The target is a response regulator transcription factor from Diaphorobacter, and the sequence used here may be just one domain of the protein.

Target sequence: MNKIRVAIADDHPTVLYALTDLVHRDPRFTLVASMKSPTELIRFLRADTPVDIVVTDFTMPDDSLYGDGVRYIKYLIRNFSEKRFVVFSESVNPSLVFSLYDYGAAAVVLKNQELAEMLAALNCVVDGTVYYPPGINREDLRMFSRNLHSISPRELEVLRHFSRGLPLKQIASDLNRSIKTVSTQKRSVMRKLDISTDQLLMEFCMNSNLF

Its site combines helix residues (Arg43, Arg46, Arg71, Lys74, Tyr75, Arg78, Asn79) with loop residues (Asp63 through Gly67, Asn209, Phe211), giving a surface rich in positive charge and aromatic rings. The binder is a helical minibinder of 66 residues.

Starting binder: MTVAEWFRQNLDKYQDRLYEAKDDKEAMEAVLQEVYDESKEKLGLDAPFEEAMDYFMFLLKDEELN

A model of the two together, with the target as the first chain:
């Protein structure tokens, strides 16, 4: 009778305590480690200590090497592919949630939900089924994946420059395109990603693997 | 600014040398040592060279796939 081994990473002590308590209360699980940063988690995983499920915060600022966000999660999944990663996120941006599933996250749990959603996600991971946050389903993920892959190379160039904080005029100059062309290409990407504001687009770019 | 963001913004500076070194482990390590030294100076990176080098290689592979 082997318990499922869980590791937790979150830089907020209150969240870490709540997740620790959740795991301890469930006889199926044993907590093997808790970490406060991406670096601590990655070093733990490299030490090859047995662990089956990793629950990690999406946002853990000030990690000097790995950072946080989608790139951090992608690093985890690519380098520790045998583990099942449950991502705990404050971001409700559907495009970011879909990206995490596309890269192979076992579940994405939103921090604005009751903690019972984390248990529901863990149940799905144990059962080999897919947990989706409220309001998201398998068809939504399929549609997003199709739209994401429809972004052209020219549109990606615009996003890459936008992610650097450059104004459209500078982007147009850098890419040898008219401002009108760049604006149209930016709006096209925003439509494909279902992103309605520059703020949300910047959030996606900062947390996305596309750049 | 993150290491990944800094690395991407400075890739033009190193990319030719990284490409030339791709089949030579010692040459690659030498270029990545320079990247590491600059990242420590500019960003205050507080990580061992071996961990940083592994991450830089991940970033290069990720850039190639995208």

All structures and binding outcomes here are computed predictions, with no laboratory measurement behind them. Each design makes substitutions in the current lead, initially the starting binder, and is compared with it.

The first design combines V3I, Y55F and F58W. The binder's Val3 rests on the target's Leu65, Tyr55 on Leu65, Tyr66 and Tyr75, and Phe58 on Lys74, Tyr75 and Arg78. It is predicted to bind more weakly. Ile3 and Phe55 keep the same partners, but Trp58 loses Arg78, and the binder's Asp54 loses its salt bridge to the target's Arg46 and hydrogen bond to Tyr75. The altered rings may shift helix 3.

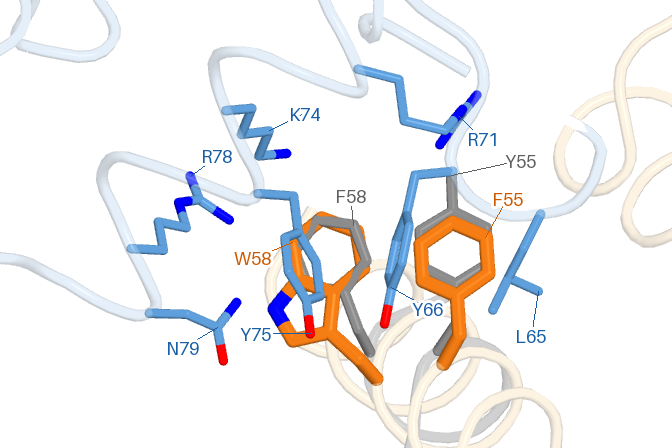
Y55F and F58W near the target's Tyr66, Tyr75 and Arg78, with old side chains gray, new ones orange and target residues blue. Throughout, dashed lines are the polar contacts of just the one model drawn; the text follows the consensus of the predictions, so the two can differ.

Next come V3L and P48T. Val3 lies against the target's Leu65, while Pro48, in a binder loop, grazes Arg43. Predicted binding is stronger, and this becomes the current lead. Leu3 keeps Leu65 and adds a backbone-to-backbone hydrogen bond with the target's Ser64, while Thr48 makes no lasting contact. The binder's Asp46 backbone now bonds to Arg43, and Phe58 reaches Arg71. Tyr55 leaves Leu65 and, in this lead, hydrogen bonds to the target's Tyr66 backbone. Either substitution could be behind this apparent resettling.

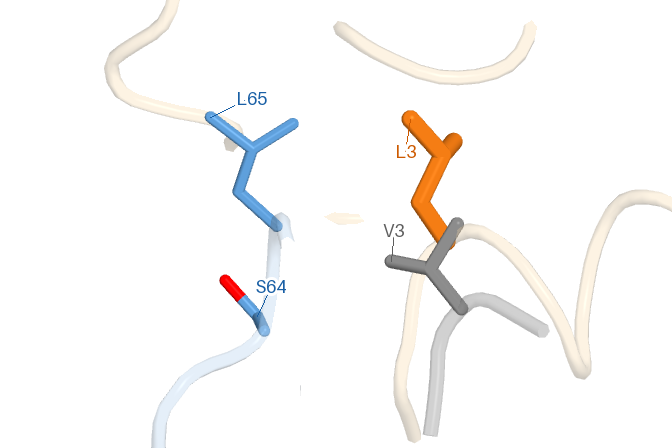
V3L beside the target's Ser64 and Leu65.

E51Q and Y55F change two residues of helix 3. Glu51 forms a salt bridge with the target's Arg43, and Tyr55 bonds to the Tyr66 backbone while lying against Tyr66 and Tyr75. The design is predicted to bind far more weakly, with no reliable placement on the target. Losing the charge, the hydroxyl or both could explain it.

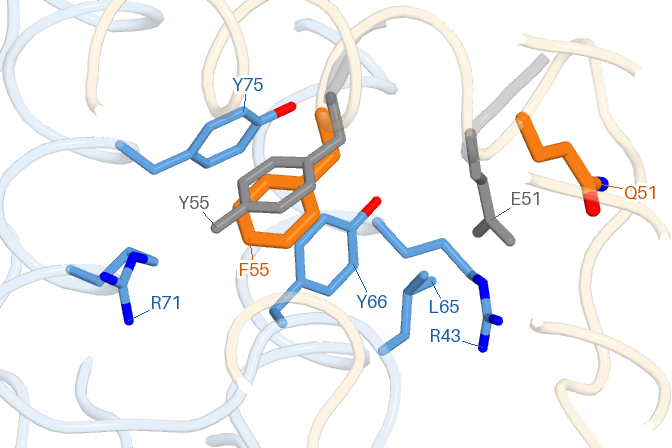
E51Q and Y55F near the target's Arg43, Tyr66 and Tyr75.

Another design carries R8K, A47L and E63K. The binder's Arg8 hydrogen bonds to the target's Phe211 backbone, despite sitting near the like-charged Arg71. Ala47 contacts Leu65, and Glu63 brushes Phe211. Predicted binding is much weaker. Leu47 still meets Leu65, but Lys8 only skims Phe211 and Lys63 has no stable partner. The lost hydrogen bond may matter, as may added positive charge near a basic surface.

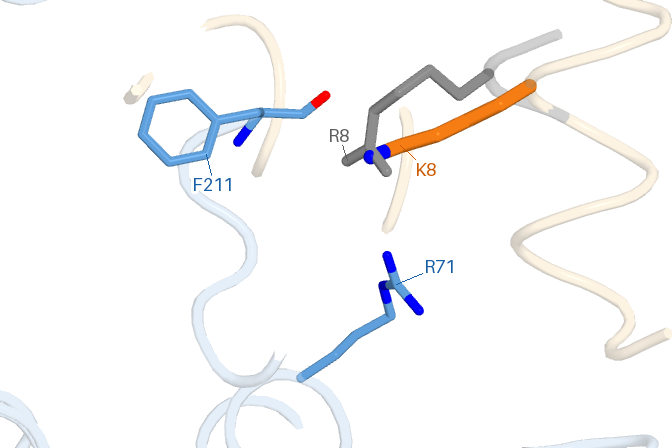
R8K with the target's Arg71 and Phe211.

F58L and L59I alter neighbors. The binder's Phe58 nestles among the target's Arg71, Lys74, Tyr75 and Arg78, while Leu59 just reaches Arg71. Predicted binding is far weaker, and no dependable complex emerges. Leucine probably cannot replace a flat ring against tyrosine and long basic side chains, though the β-branched Ile59 could also strain the helix.

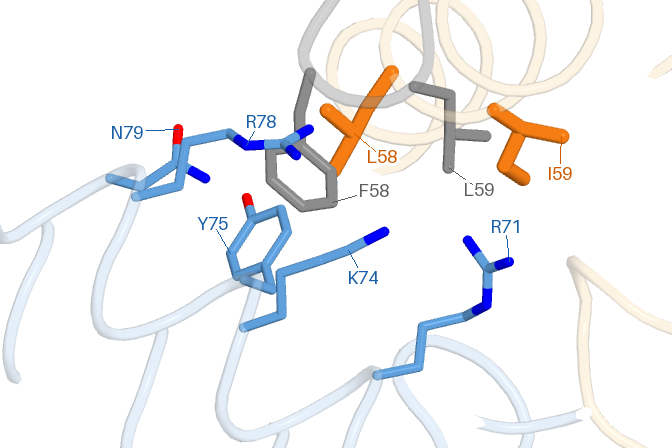
F58L and L59I near the target's Arg71, Lys74, Tyr75 and Arg78.

R8S, E51D and F58S each shorten a side chain. Arg8 bonds to the target's Phe211, Glu51 pairs with Arg43, and Phe58 sits against Tyr75 and its basic neighbors. This design is predicted to bind much more weakly, and its position is uncertain. The shorter residues plausibly fall short of their partners, although their effects cannot be separated.

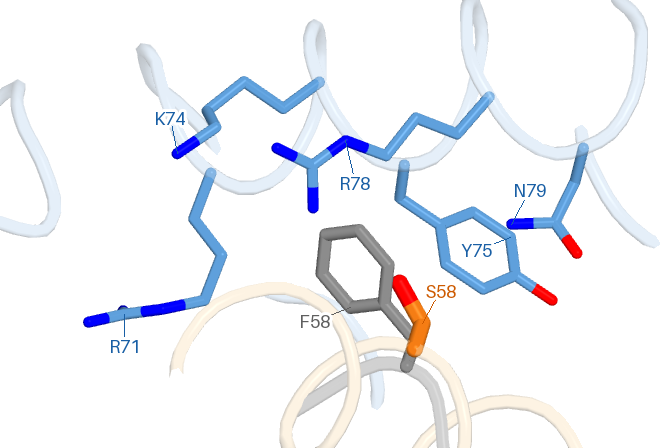
F58S, overlaid on the earlier design's pose, near the target's Tyr75 and Arg78.

F58M comes with N66S, replacing the ring that spans the target's Arg71 to Arg78 and the binder's terminal asparagine, which grazes Asn209. Predicted binding is far weaker. Met58 retains only Tyr75, and Ser66 makes no lasting contact. The binder's Met1 and Leu43 gain backbone bonds to Ser64, and Tyr55 regains Leu65, but Ala47 loses Leu65 and both Asp54 and Tyr55 lose hydrogen bonds. Hydrophobic character alone seems insufficient at position 58.

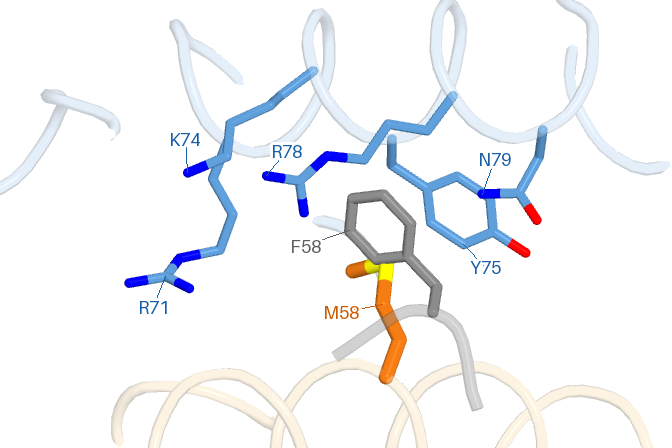
F58M beside the target's Arg71, Lys74, Tyr75 and Arg78.

The next design pairs R8W with F58M, changing the arginine bonded to the target's Phe211 and the ring against Tyr75. It is predicted to bind far more weakly, with no trustworthy arrangement. Methionine is a shared suspect with the previous design, though tryptophan's bulk may add trouble.

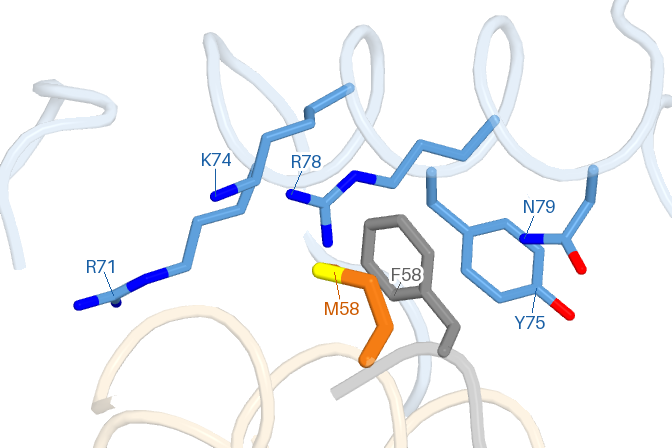
F58M, here accompanying R8W, near the target's Tyr75 and Arg78.

L3D and D46W follow. The binder's Leu3 bonds to the target's Ser64 and covers Leu65, while its Asp46 backbone bonds to Arg43. Predicted binding is much weaker, and the binder finds no convincing position. Placing a charged aspartate against the nonpolar Leu65 is a likely cost, but the tryptophan may contribute.

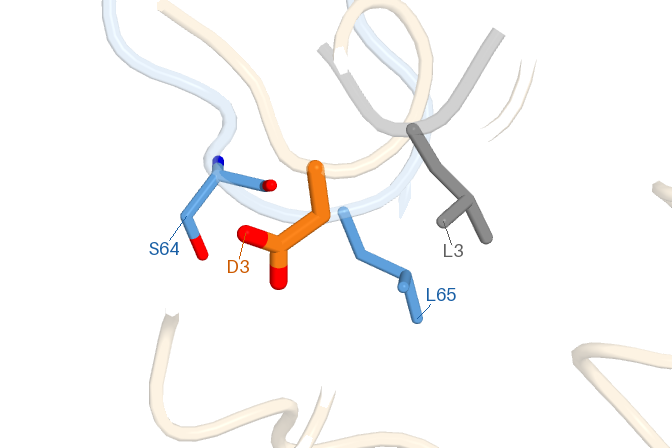
L3D next to the target's Ser64 and Leu65.

R8K, Y55Q and F58N replace the binder's link to the target's Phe211 and both rings that meet Tyr75. The result is predicted to bind far more weakly. Lys8 hardly reaches Phe211. Gln55 bonds to the Leu65 backbone and touches Leu65 and Tyr66, while Asn58 touches Tyr75 and bonds to Arg78. These new hydrogen bonds apparently cannot make up for the aromatic surface and arginine removed.

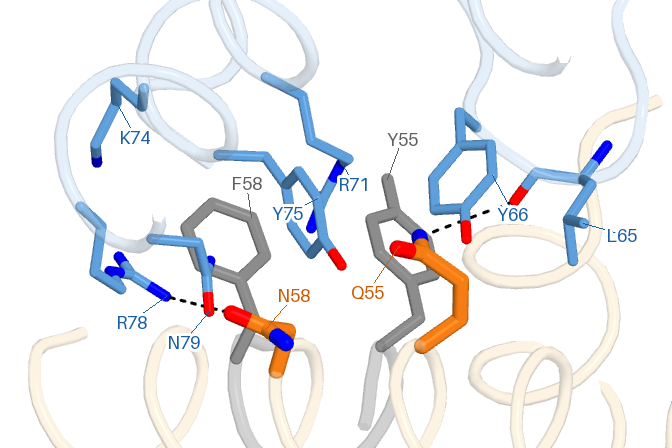
Y55Q and F58N among the target's Leu65, Tyr66, Tyr75 and Arg78.

With L3Y and E63A, the residues replaced are Leu3, against the target's Ser64 and Leu65, and Glu63, at the edge of Phe211. Predicted binding is about the same, so the current lead stays. Tyr3 covers Leu65 without the Ser64 bond, and Ala63 has no regular partner. Tyr55 trades its Tyr66 hydrogen bond for contact with Leu65, Ala47 loses Leu65, and Phe58 loses Arg71. Position 3 seems to accommodate a larger hydrophobic group.

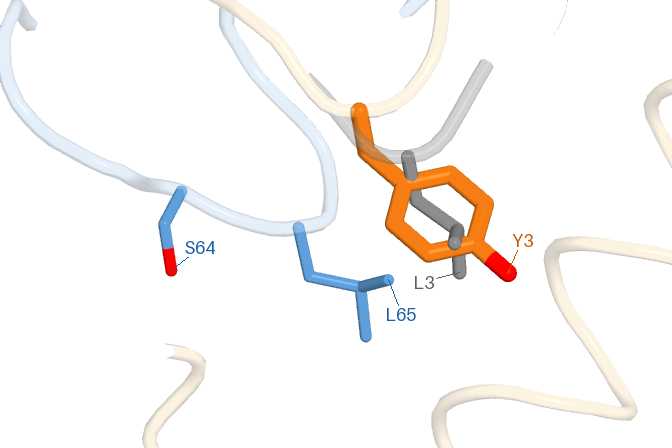
L3Y beside the target's Ser64 and Leu65.

D62T and N66E replace Asp62, which forms salt bridges with the target's Lys74 and Arg78, and Asn66, which brushes Asn209. Predicted binding is essentially unchanged, and neither is kept. Thr62 leans on Arg78, Glu66 makes no lasting contact, and the binder's Lys61 now sits near the like-charged Arg78. These salt bridges may be dispensable, or the new glutamate may compensate by preserving overall charge.

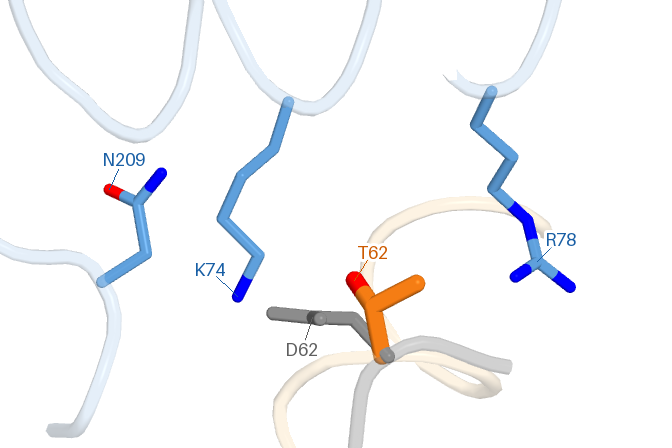
D62T near the target's Lys74, Arg78 and Asn209.

E51Y, Y55W and F58W enlarge the residue paired with the target's Arg43 and both rings against Tyr75. Predicted binding is far weaker, with no credible docking. The larger side chains may crowd the interface, and Arg43 is denied its acidic partner.

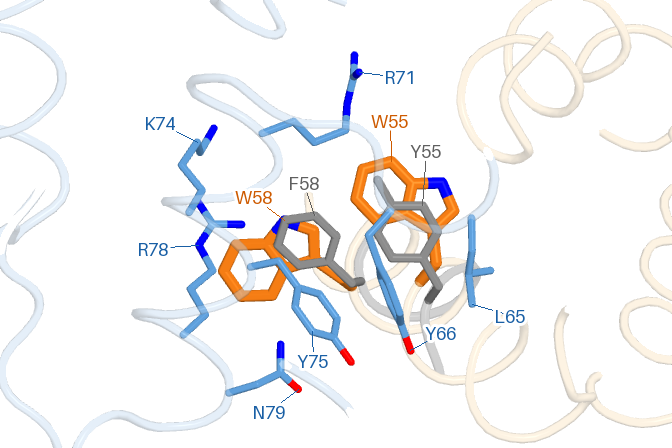
Y55W and F58W, overlaid on the earlier design's pose, near the target's Tyr66, Tyr75 and Arg78.

E51W and Y55W again replace the partner of the target's Arg43 and the tyrosine bonded to Tyr66. This design is predicted to bind much more weakly, again without a reliable placement. Keeping Phe58 is evidently not enough, which suggests that at least one of these positions needs its original size or polar group.

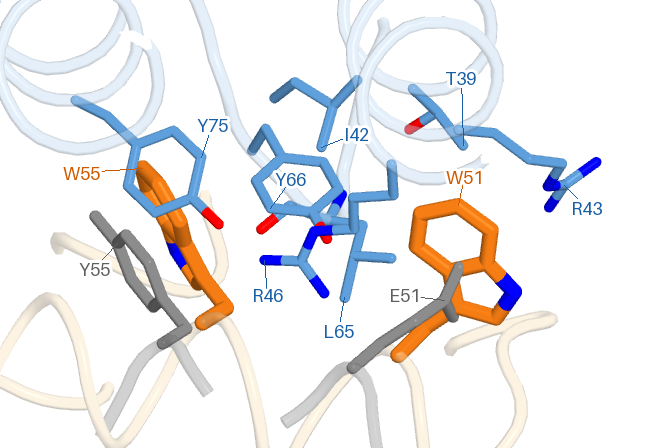
E51W and Y55W near the target's Arg43, Arg46, Tyr66 and Tyr75.

A4Q, A47V and Y55F change the alanines touching the target's Arg71 and Leu65, respectively, along with the tyrosine bonded to Tyr66. Predicted binding is far weaker, and the complex is poorly defined. The alanine sites may be cramped, or the missing hydroxyl may matter. Every design with Phe55 has fared worse, though always alongside other substitutions.

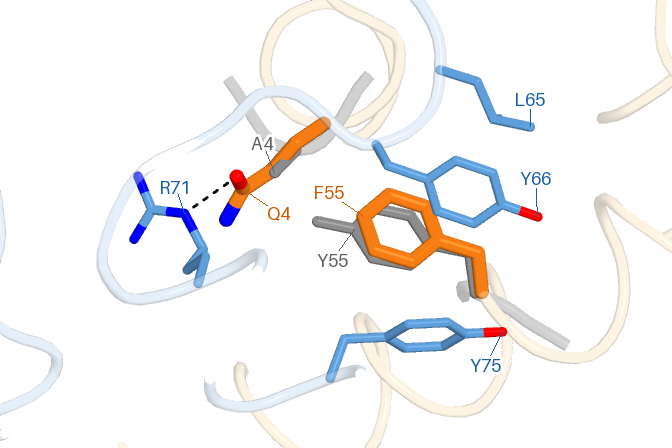
A4Q and Y55F near the target's Leu65, Tyr66, Arg71 and Tyr75.

D46W and D62Y exchange two binder aspartates, one bonded through its backbone to the target's Arg43, the other paired with Lys74 and Arg78. The design is predicted to bind much more weakly. Trp46 keeps the backbone bond, and Tyr62 lies against Lys74 and Arg78 with a backbone bond to Lys74, while Phe58 loses Arg71. Since Thr62 was tolerated, the lost salt bridges seem an incomplete explanation. Added bulk or reduced overall negative charge may be responsible.

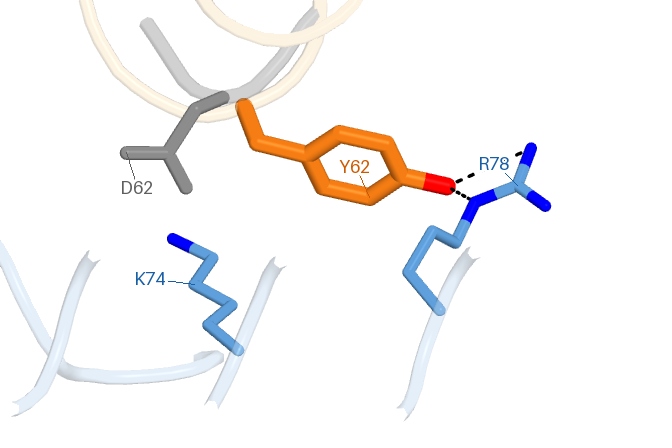
D62Y by the target's Lys74 and Arg78, with the old binder overlaid on the new pose.

In K42E and E63F, the binder's Lys42 has no regular target partner and Glu63 only skims Phe211. This design is predicted to bind more tightly and becomes the current lead. Glu42 stays out of contact, Phe63 grazes Arg71, and Asp62 loses its salt bridge to Arg78. The contacts do not explain the gain, though a more negative binder may suit this basic site.

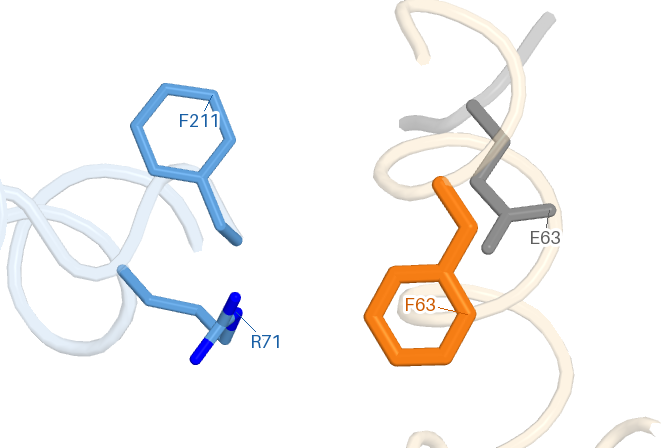
E63F near the target's Arg71 and Phe211.

A27K, L60I and E64G change binder residues with no lasting target contact, in helix 2, helix 3 and the tail. Predicted binding is stronger, and all three are kept. The new residues make no lasting contact either, so any benefit is presumably indirect, perhaps through the binder's own fold. Net charge cannot be the whole story, since this design is less negative.

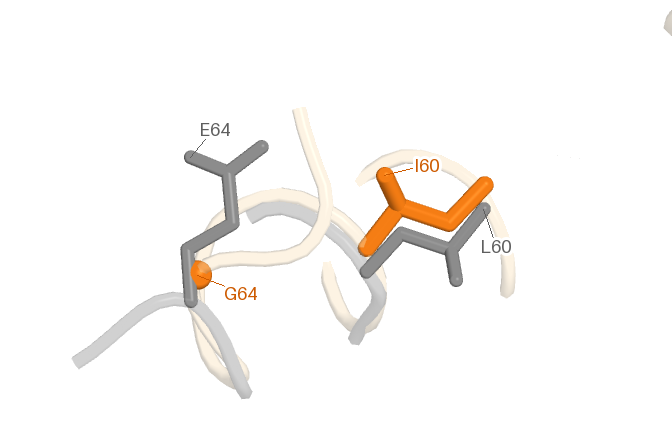
L60I and E64G, with no target residue close enough to be drawn.

That design is the best overall, carrying V3L, A27K, K42E, P48T, L60I, E63F and E64G. It is predicted to bind far more tightly than the starting binder, with a confidently modelled interface.

Final binder: MTLAEWFRQNLDKYQDRLYEAKDDKEKMEAVLQEVYDESKEELGLDATFEEAMDYFMFLIKDFGLN

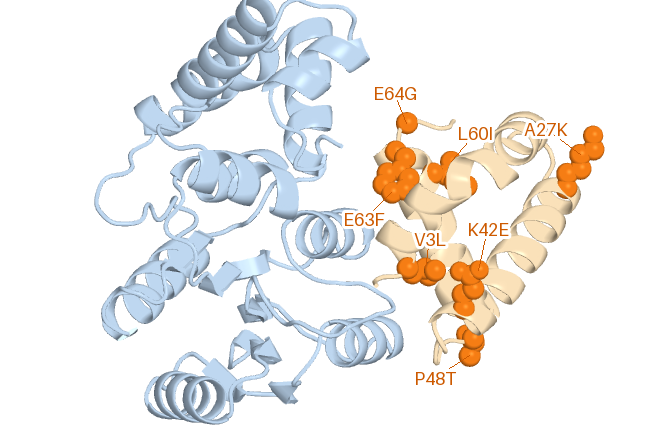
The whole final complex, with the target pale blue, the binder pale orange and side chains that differ from the start as orange spheres.

For this target, the predictions favor preserving the face of helix 3: phenylalanine at 58 among the target's Arg71, Lys74, Tyr75 and Arg78, tyrosine at 55 against Tyr66 and Tyr75, and acidic Glu51 and Asp54 opposite Arg43 and Arg46. Asp62 finishes paired with Arg71 and Lys74 but appears more negotiable. Elsewhere on the binder, they favor a hydrophobic residue such as leucine at 3 over the target's Leu65, arginine at 8 to reach the Phe211 backbone, and the original small alanines at 4 and 47.

They disfavor enlarging the central rings or swapping them for aliphatic or polar residues, replacing Glu51, putting a charge at 3, and placing bulky aromatics at 46 and 62 together. Because substitutions always came in groups, these are patterns rather than isolated effects. The predicted gains all came from changes at the rim of the interface or away from it, with the central side chains left intact.